# A nanobody against a DUF234 protein, edit by edit

We start with a 120-residue nanobody sitting across the strands and loops of its target, a DUF234 domain-containing protein from Atopobiaceae, possibly just one domain of it.

Target sequence: MFEDACRQWFLWEVREGRLDVPPLEVGRWWGTNPVERCEEEIDIVLSRVDGELILGECKWNNRSVDANVLGVLKRRAELLPGGRDTQLFLFSKSGFERECRERALADGNVRLVDVGEML

Starting nanobody: QVQLQESGGGLVQAGGSLRLSCAASGSIFRVIAMGWYRQAPGKQRELLASINLGGRTDYADSVKDRFTISRDNAKNTVYLQINSLKPEDTAVYYCNSFVLLYDGRYGIYWGQGTQVTVSS

In silico complex, binder last:
Amino acid sequence: MFEDACRQWFLWEVREGRLDVPPLEVGRWWGTNPVERCEEEIDIVLSRVDGELILGECKWNNRSVDANVLGVLKRRAELLPGGRDTQLFLFSKSGFERECRERALADGNVRLVDVGEML
Amino acid sequence: QVQLQESGGGLVQAGGSLRLSCAASGSIFRVIAMGWYRQAPGKQRELLASINLGGRTDYADSVKDRFTISRDNAKNTVYLQINSLKPEDTAVYYCNSFVLLYDGRYGIYWGQGTQVTVSS
């Protein structure tokens, strides 16, 4: 599955020293949103030994990822205690729309990863 | 299964203080972070404070100078010291915990809430 490939990419980047992240527990989160009374999910959750988080969303489809996807990931991150202002990753098969790229640059804590970069 | 138990609520006069506690128990590999929230009648639940395993804290601006969150990692317990209480602080106070389970999944668990009532 694409999520598994994204998780493996993280492990390789840490192992190779290209991501400055201490030893990690890698997984996924599933929980409830009490405001919207629905289930929420974050595809990639990565916790450092000090409790700092890296969160990711994986999109495997033929559409470029738009800014709404980033907005949803941010909202989901805020459901977690300690999730505000954490490092966010978006993974895409088909790239990112201009507005998504611009918001990611403006935020400073968002990284966009195209599948071509995961080779 | 994970359970959270809040305690320390009650009735207090304006200007008073309370110390809330919340203990996480059950099949938990690691408690990553814990948070305190409140919900007044007719209002949405709001985040007050959070603390992670390494001790980094976040506070809502409305309570920053009056509330202090702390954590005992050995007991998987979080505390909220709430000082200079005002009638508008009257609410049900909830804790939650973001945990890593033994099967590698993460989860959020909530307590049942503890009532804080501040009289004039």

Numbering runs sequentially along each chain, without an antibody scheme. Every structure here is predicted, and every outcome comes from scoring a modelled interface, with no experiment to confirm either.

In the binder's CDR3, Phe98 rests against target Trp29, Val45, Leu53, Leu80 and Pro81, while Tyr106 lies over target Gly27, Trp29, Val45 and Ser47. Binder Ala33, Ser50 and Asn96 gather around target Pro81. In CDR2, Arg56 forms a salt bridge with target Glu52. This design is the current lead, and each mutant is built on and compared with whichever design holds that place.

## 1. L53I+R56N+G104S

With L53I+R56N+G104S, predicted affinity is much lower. Binder Arg56 pairs with target Glu52 and hydrogen-bonds to the target's Gly82 backbone; short, neutral asparagine does neither. That is the likeliest cause, since binder positions 53 and 104 only graze the target, but the edits are not separated.

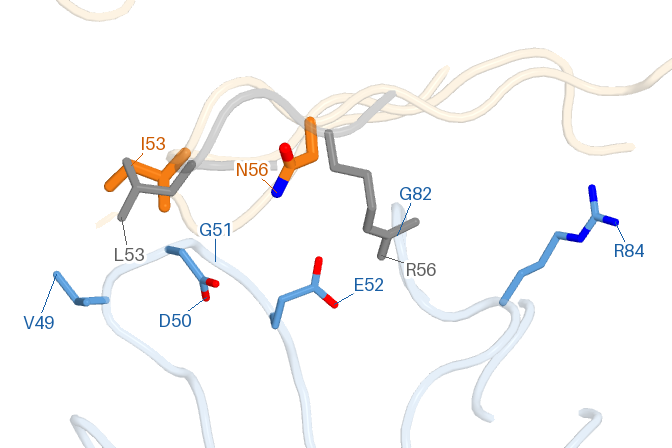
R56N and L53I near target Val49, Asp50, Glu52 and Gly82, with old side chains gray, new ones orange and target residues blue. These views use one predicted model apiece and draw its polar contacts as dashes; the text counts only contacts that most of the models share.

## 2. I32F+Y106G

I32F+Y106G is predicted to impair binding severely, and no reliable pose emerges. Glycine removes the binder's Tyr106 ring, along with its hydroxyl's hydrogen bonds to target Glu25 and Ser47. In CDR1, a bulkier Phe32 might also crowd target Ser47 and Gly51.

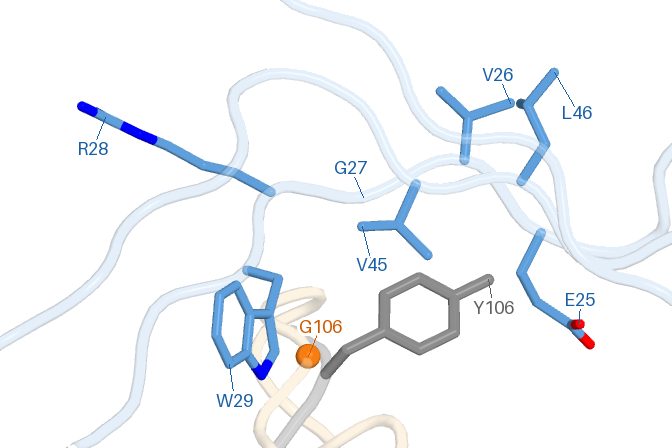
Y106G beside target Glu25, Gly27, Trp29 and Val45.

## 3. S50D+D58Y

S50D+D58Y is predicted to improve binding, and this mutant becomes the current lead. In CDR2, Asp50 keeps serine's contact with target Pro81 and adds a hydrogen bond to the target's Gly82 backbone. Binder Tyr58 leans against target Arg84, where aspartate has no steady partner. An aromatic face suits arginine's flat end, though either edit could supply the gain.

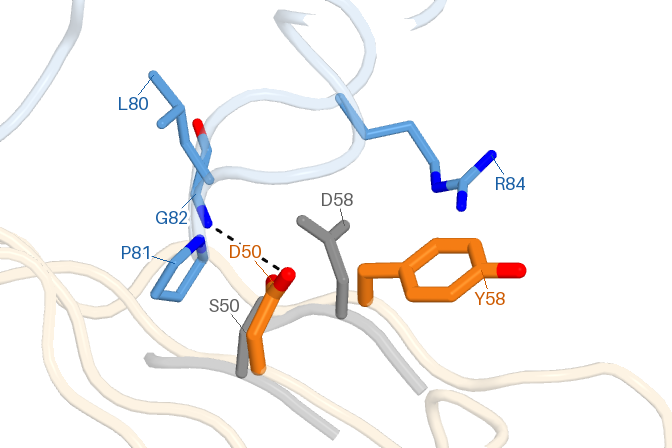
S50D and D58Y with target Pro81, Gly82 and Arg84.

## 4. L53T+Y106F

L53T+Y106F leaves predicted affinity essentially unchanged, so neither edit is kept. Binder Thr53 touches target Asp50 as leucine does. Binder Phe106 gives up tyrosine's hydrogen bonds but still covers target Gly27, Trp29, Val45 and Ser47, suggesting that the ring matters more than the hydroxyl.

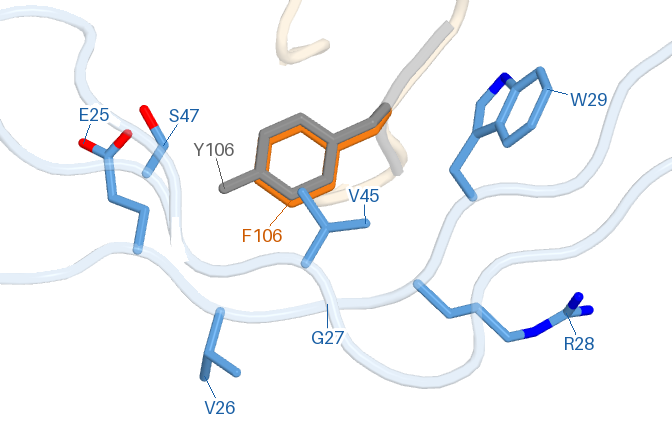
Y106F against target Gly27, Trp29, Val45 and Ser47.

## 5. D50N+N96D

The D50N+N96D mutant is far inferior by the score. Binder Asn50 loses the bond to target Gly82 and only brushes Pro81, while binder Asp96 loses its contact with that proline. A new charge beside a nonpolar ring may be costly, but we cannot divide the blame.

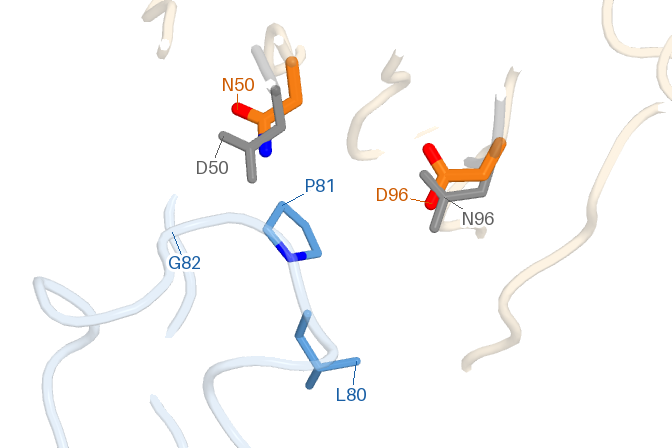
D50N and N96D around target Leu80, Pro81 and Gly82.

## 6. D50M+G107L

Predicted affinity is much lower for D50M+G107L. Binder Met50 still meets target Pro81, but both it and binder Arg56 lack the former bonds to target Gly82. In CDR3, Leu107 hardly reaches the target, though replacing a flexible glycine could strain the loop.

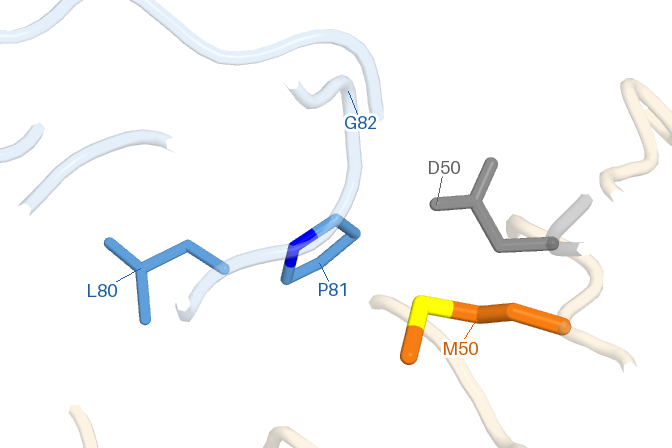
D50M next to target Leu80, Pro81 and Gly82.

## 7. R30K+L100N

R30K+L100N is predicted to impair binding. In the current lead's CDR1, Arg30 forms a salt bridge with target Glu25 and rests on Val49. Lysine keeps the charge yet loses both contacts, perhaps for want of arginine's reach. Binder Asn100 still meets target Glu25, with a less hydrophobic side chain.

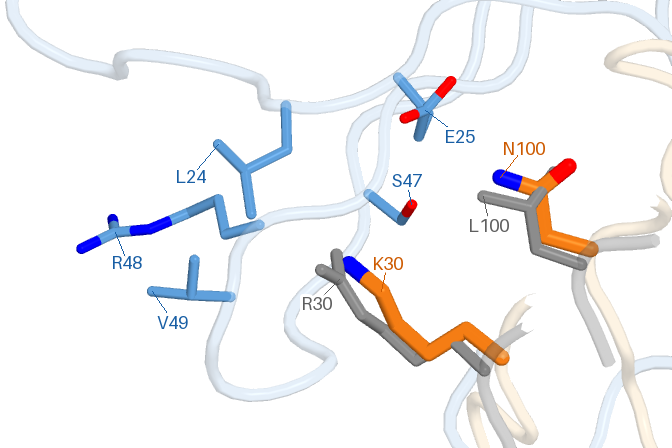
R30K and L100N near target Leu24, Glu25 and Val49.

## 8. L100V+Y106F

L100V+Y106F is superior by the score, and both edits enter the current lead. Binder Val100 stays against target Glu25, and binder Phe106 trades its hydrogen bonds for added packing on that glutamate. Elsewhere, binder Arg30 gains bonds to the backbone of target Arg48 and Val49. Since Y106F brings no gain in mutant 4, the smaller valine, or the combination, may let the loops settle differently.

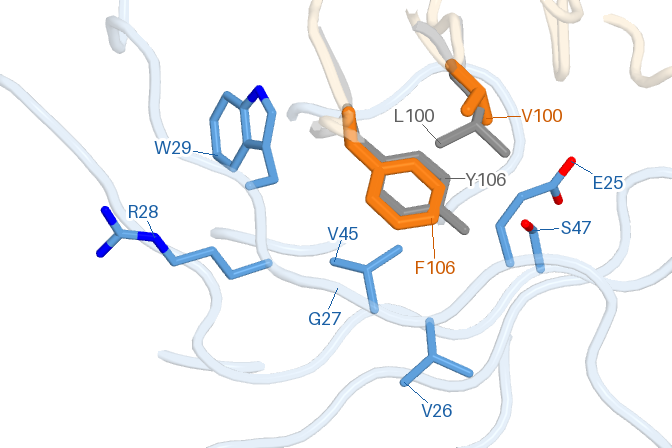
Y106F and L100V with target Glu25, Gly27, Trp29, Val45 and Ser47.

## 9. A33N+F98I

For A33N+F98I, predicted affinity is far lower. Binder Ile98 retains target Leu53, Leu80 and Pro81 but misses Trp29 and Val45, so it probably underfills this hydrophobic patch. Binder Asn33 adds a hydrogen bond to the target's Pro81 backbone, which does not rescue the mutant.

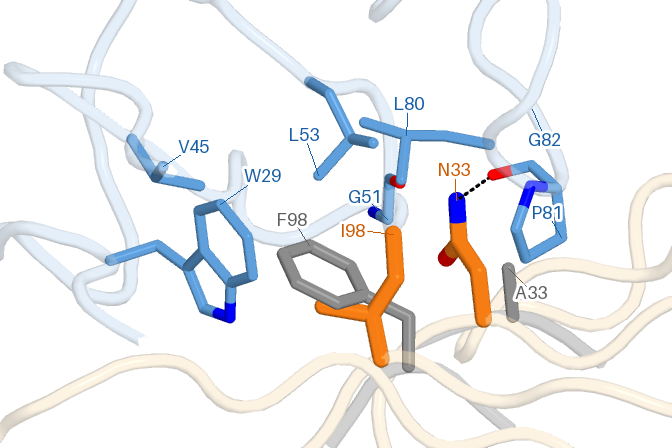
F98I and A33N among target Trp29, Val45, Leu53, Leu80 and Pro81.

## 10. N96F+F98G

N96F+F98G is predicted to impair binding greatly. Binder Gly98 abandons the hydrophobic patch, keeping only a faint touch on target Pro81. Binder Phe96 meets just that proline, as asparagine does, so a ring here apparently cannot replace the one at 98.

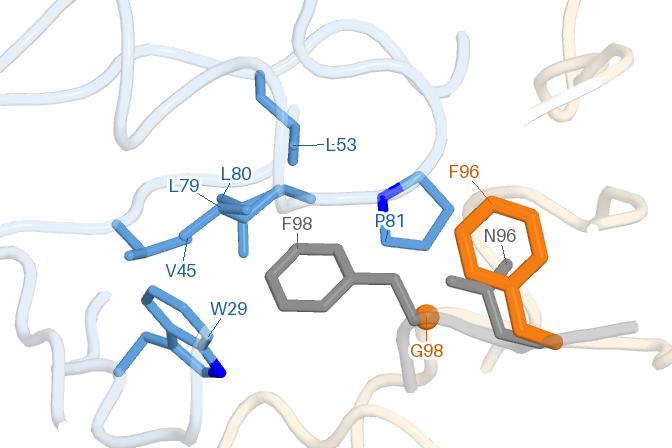
F98G and N96F facing target Trp29, Val45, Leu53, Leu80 and Pro81.

## 11. G35S+R56Y

By the score, G35S+R56Y is far inferior, and its placement is too uncertain to read contacts. Tyrosine cannot reproduce binder Arg56's salt bridge to target Glu52, a plausible cause that echoes mutant 1. Adding a side chain at binder Gly35, close to target Pro81, may contribute.

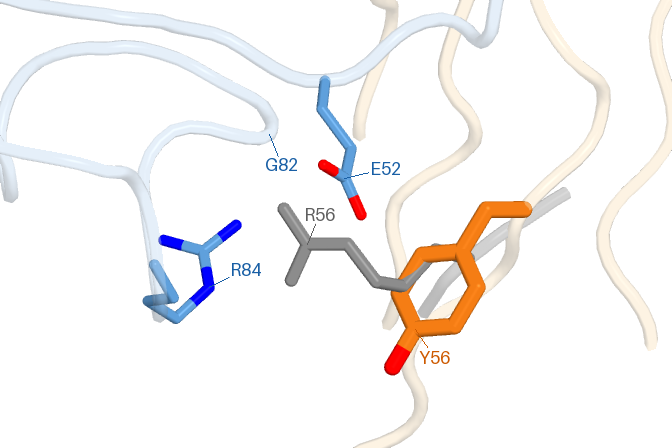
R56Y with target Glu52, Gly82 and Arg84.

## 12. A33S+D50E

A33S+D50E gives much lower predicted affinity. The local contacts do not explain it: binder Glu50 preserves aspartate's contacts with target Pro81 and Gly82, and binder Ser33 adds a bond to that proline's backbone. Farther away, binder Arg30 loses its bonds to target Arg48 and Val49, so the larger side chains may shift the fit.

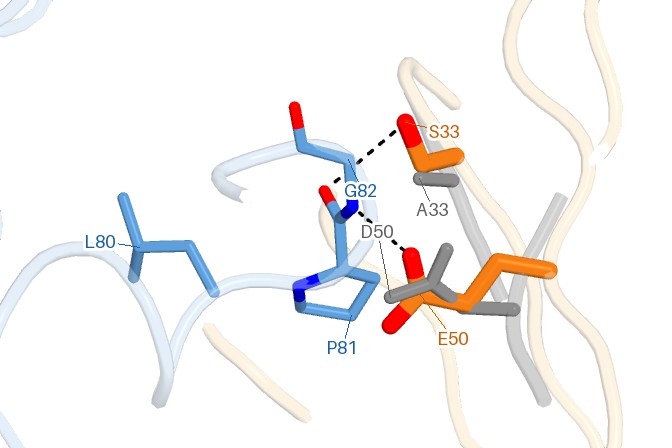
D50E and A33S beside target Leu80, Pro81 and Gly82.

## 13. N96I+F106L

The N96I+F106L mutant is inferior by the score. Where binder Phe106 spreads across target Glu25, Gly27, Trp29, Val45 and Ser47, leucine holds only Val45. Binder Phe98 also loses target Trp29. Because binder Ile96 still meets target Pro81, the missing ring is the likelier cause.

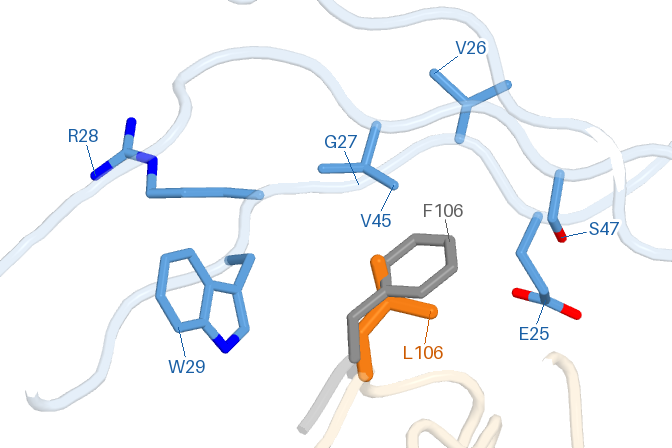
F106L over target Glu25, Gly27, Trp29, Val45 and Ser47.

## 14. M34L+V100N

With M34L+V100N, predicted affinity is lower. Contacts at the edited sites say little: binder residue 34 still skims target Pro81, and binder residue 100 still meets target Glu25. Asn100 also appears in mutant 7, hinting at a preference for a nonpolar side chain, though neither mutant isolates it.

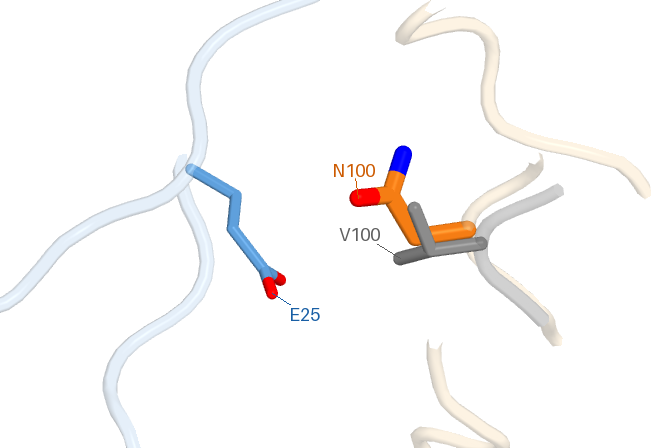
V100N against target Glu25.

## 15. F29L+L53T+I108L

F29L+L53T+I108L is predicted to improve binding, and all three edits join the current lead. In CDR3, Leu108 keeps target Trp29 and switches from target Leu80 to Pro81, so leucine's branching may fit better. Binder Leu29 gives up a marginal touch on target Glu25, and binder Thr53 keeps target Asp50 while releasing Gly51. No single edit can take the credit.

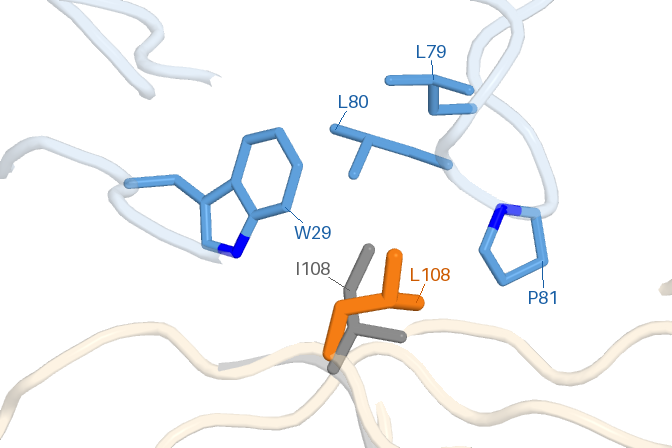
I108L near target Trp29, Leu80 and Pro81.

## 16. R30L+Y58N

Predicted affinity is lower with R30L+Y58N. Binder Leu30 holds on to target Leu24 but loses arginine's salt bridge to Glu25 and its bonds to the Arg48 and Val49 backbone. Those losses probably matter, although binder Asn58, still against target Arg84, also offers less surface than tyrosine.

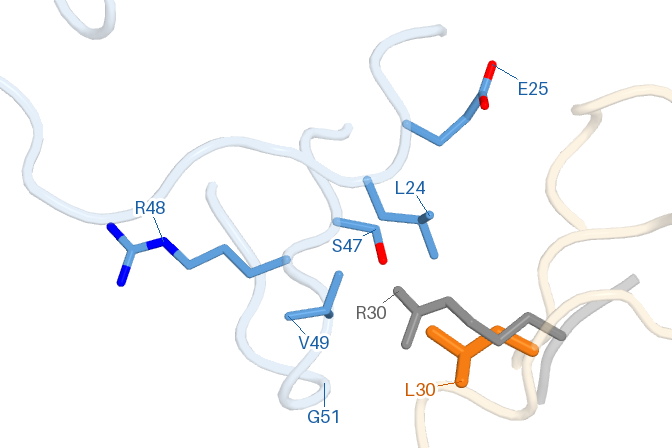
R30L with target Leu24, Glu25, Arg48 and Val49.

## 17. M34P+V100H+F106W

M34P+V100H+F106W is far inferior by the score and yields no dependable pose. Proline may distort the binder's backbone at 34, histidine may fit poorly against target Glu25, and tryptophan may be too large for the site by target Trp29 and Val45. All of this remains conjecture.

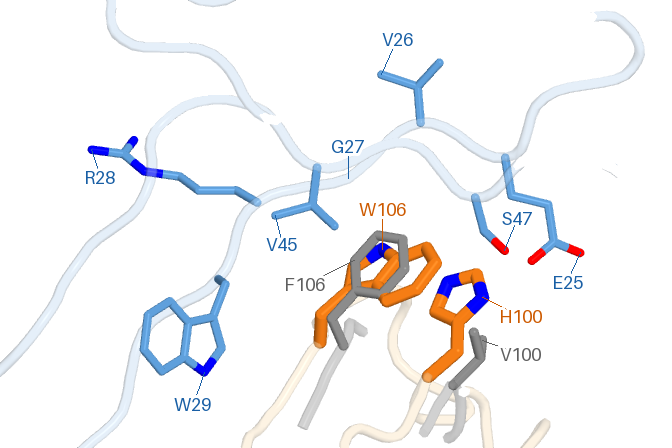
F106W and V100H near target Glu25, Gly27, Trp29 and Val45.

## The final design and what this target wants

The best design overall is mutant 15, carrying F29L+S50D+L53T+D58Y+L100V+Y106F+I108L. Its predicted affinity is much higher than the starting design's, and its interface is modelled with confidence.

Final sequence: QVQLQESGGGLVQAGGSLRLSCAASGSILRVIAMGWYRQAPGKQRELLADINTGGRTYYADSVKDRFTISRDNAKNTVYLQINSLKPEDTAVYYCNSFVVLYDGRFGLYWGQGTQVTVSS

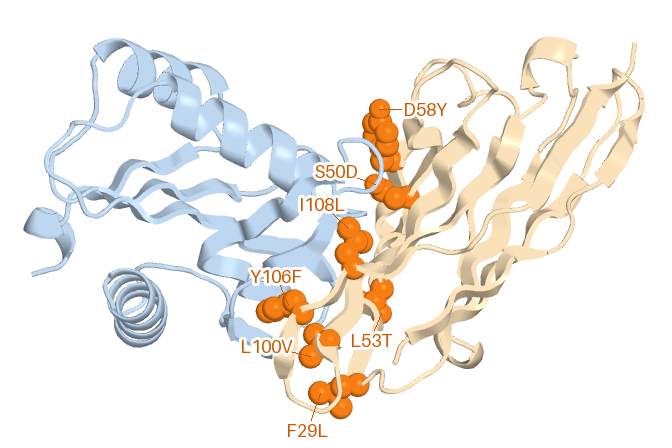
The final complex, with the target pale blue, the binder pale orange and side chains that differ from the start as orange spheres.

The predictions favor a hydrophobic center supplied by CDR3. Binder Phe98 spans the patch from target Trp29 to Pro81, and binder Phe106 covers target Glu25 to Gly27, Trp29, Val45 and Ser47, with tyrosine also workable there. Aliphatic side chains, Val100 and Leu108 in the best design, flank these rings.

Around that center, they favor arginines at binder positions 30 and 56, pairing with target Glu25 and Glu52 respectively and bonding to nearby backbone. Against the target loop from Pro81 to Arg84, the preferred binder combination is a small Ala33, short polar Asp50 and Asn96, and an aromatic Tyr58.

They disfavor mutants that remove either ring, replace either arginine, put asparagine at binder position 100 or swap binder Asp50 for asparagine, methionine or even glutamate. Because the edits always come in groups, each of these preferences is an inference about predicted binding.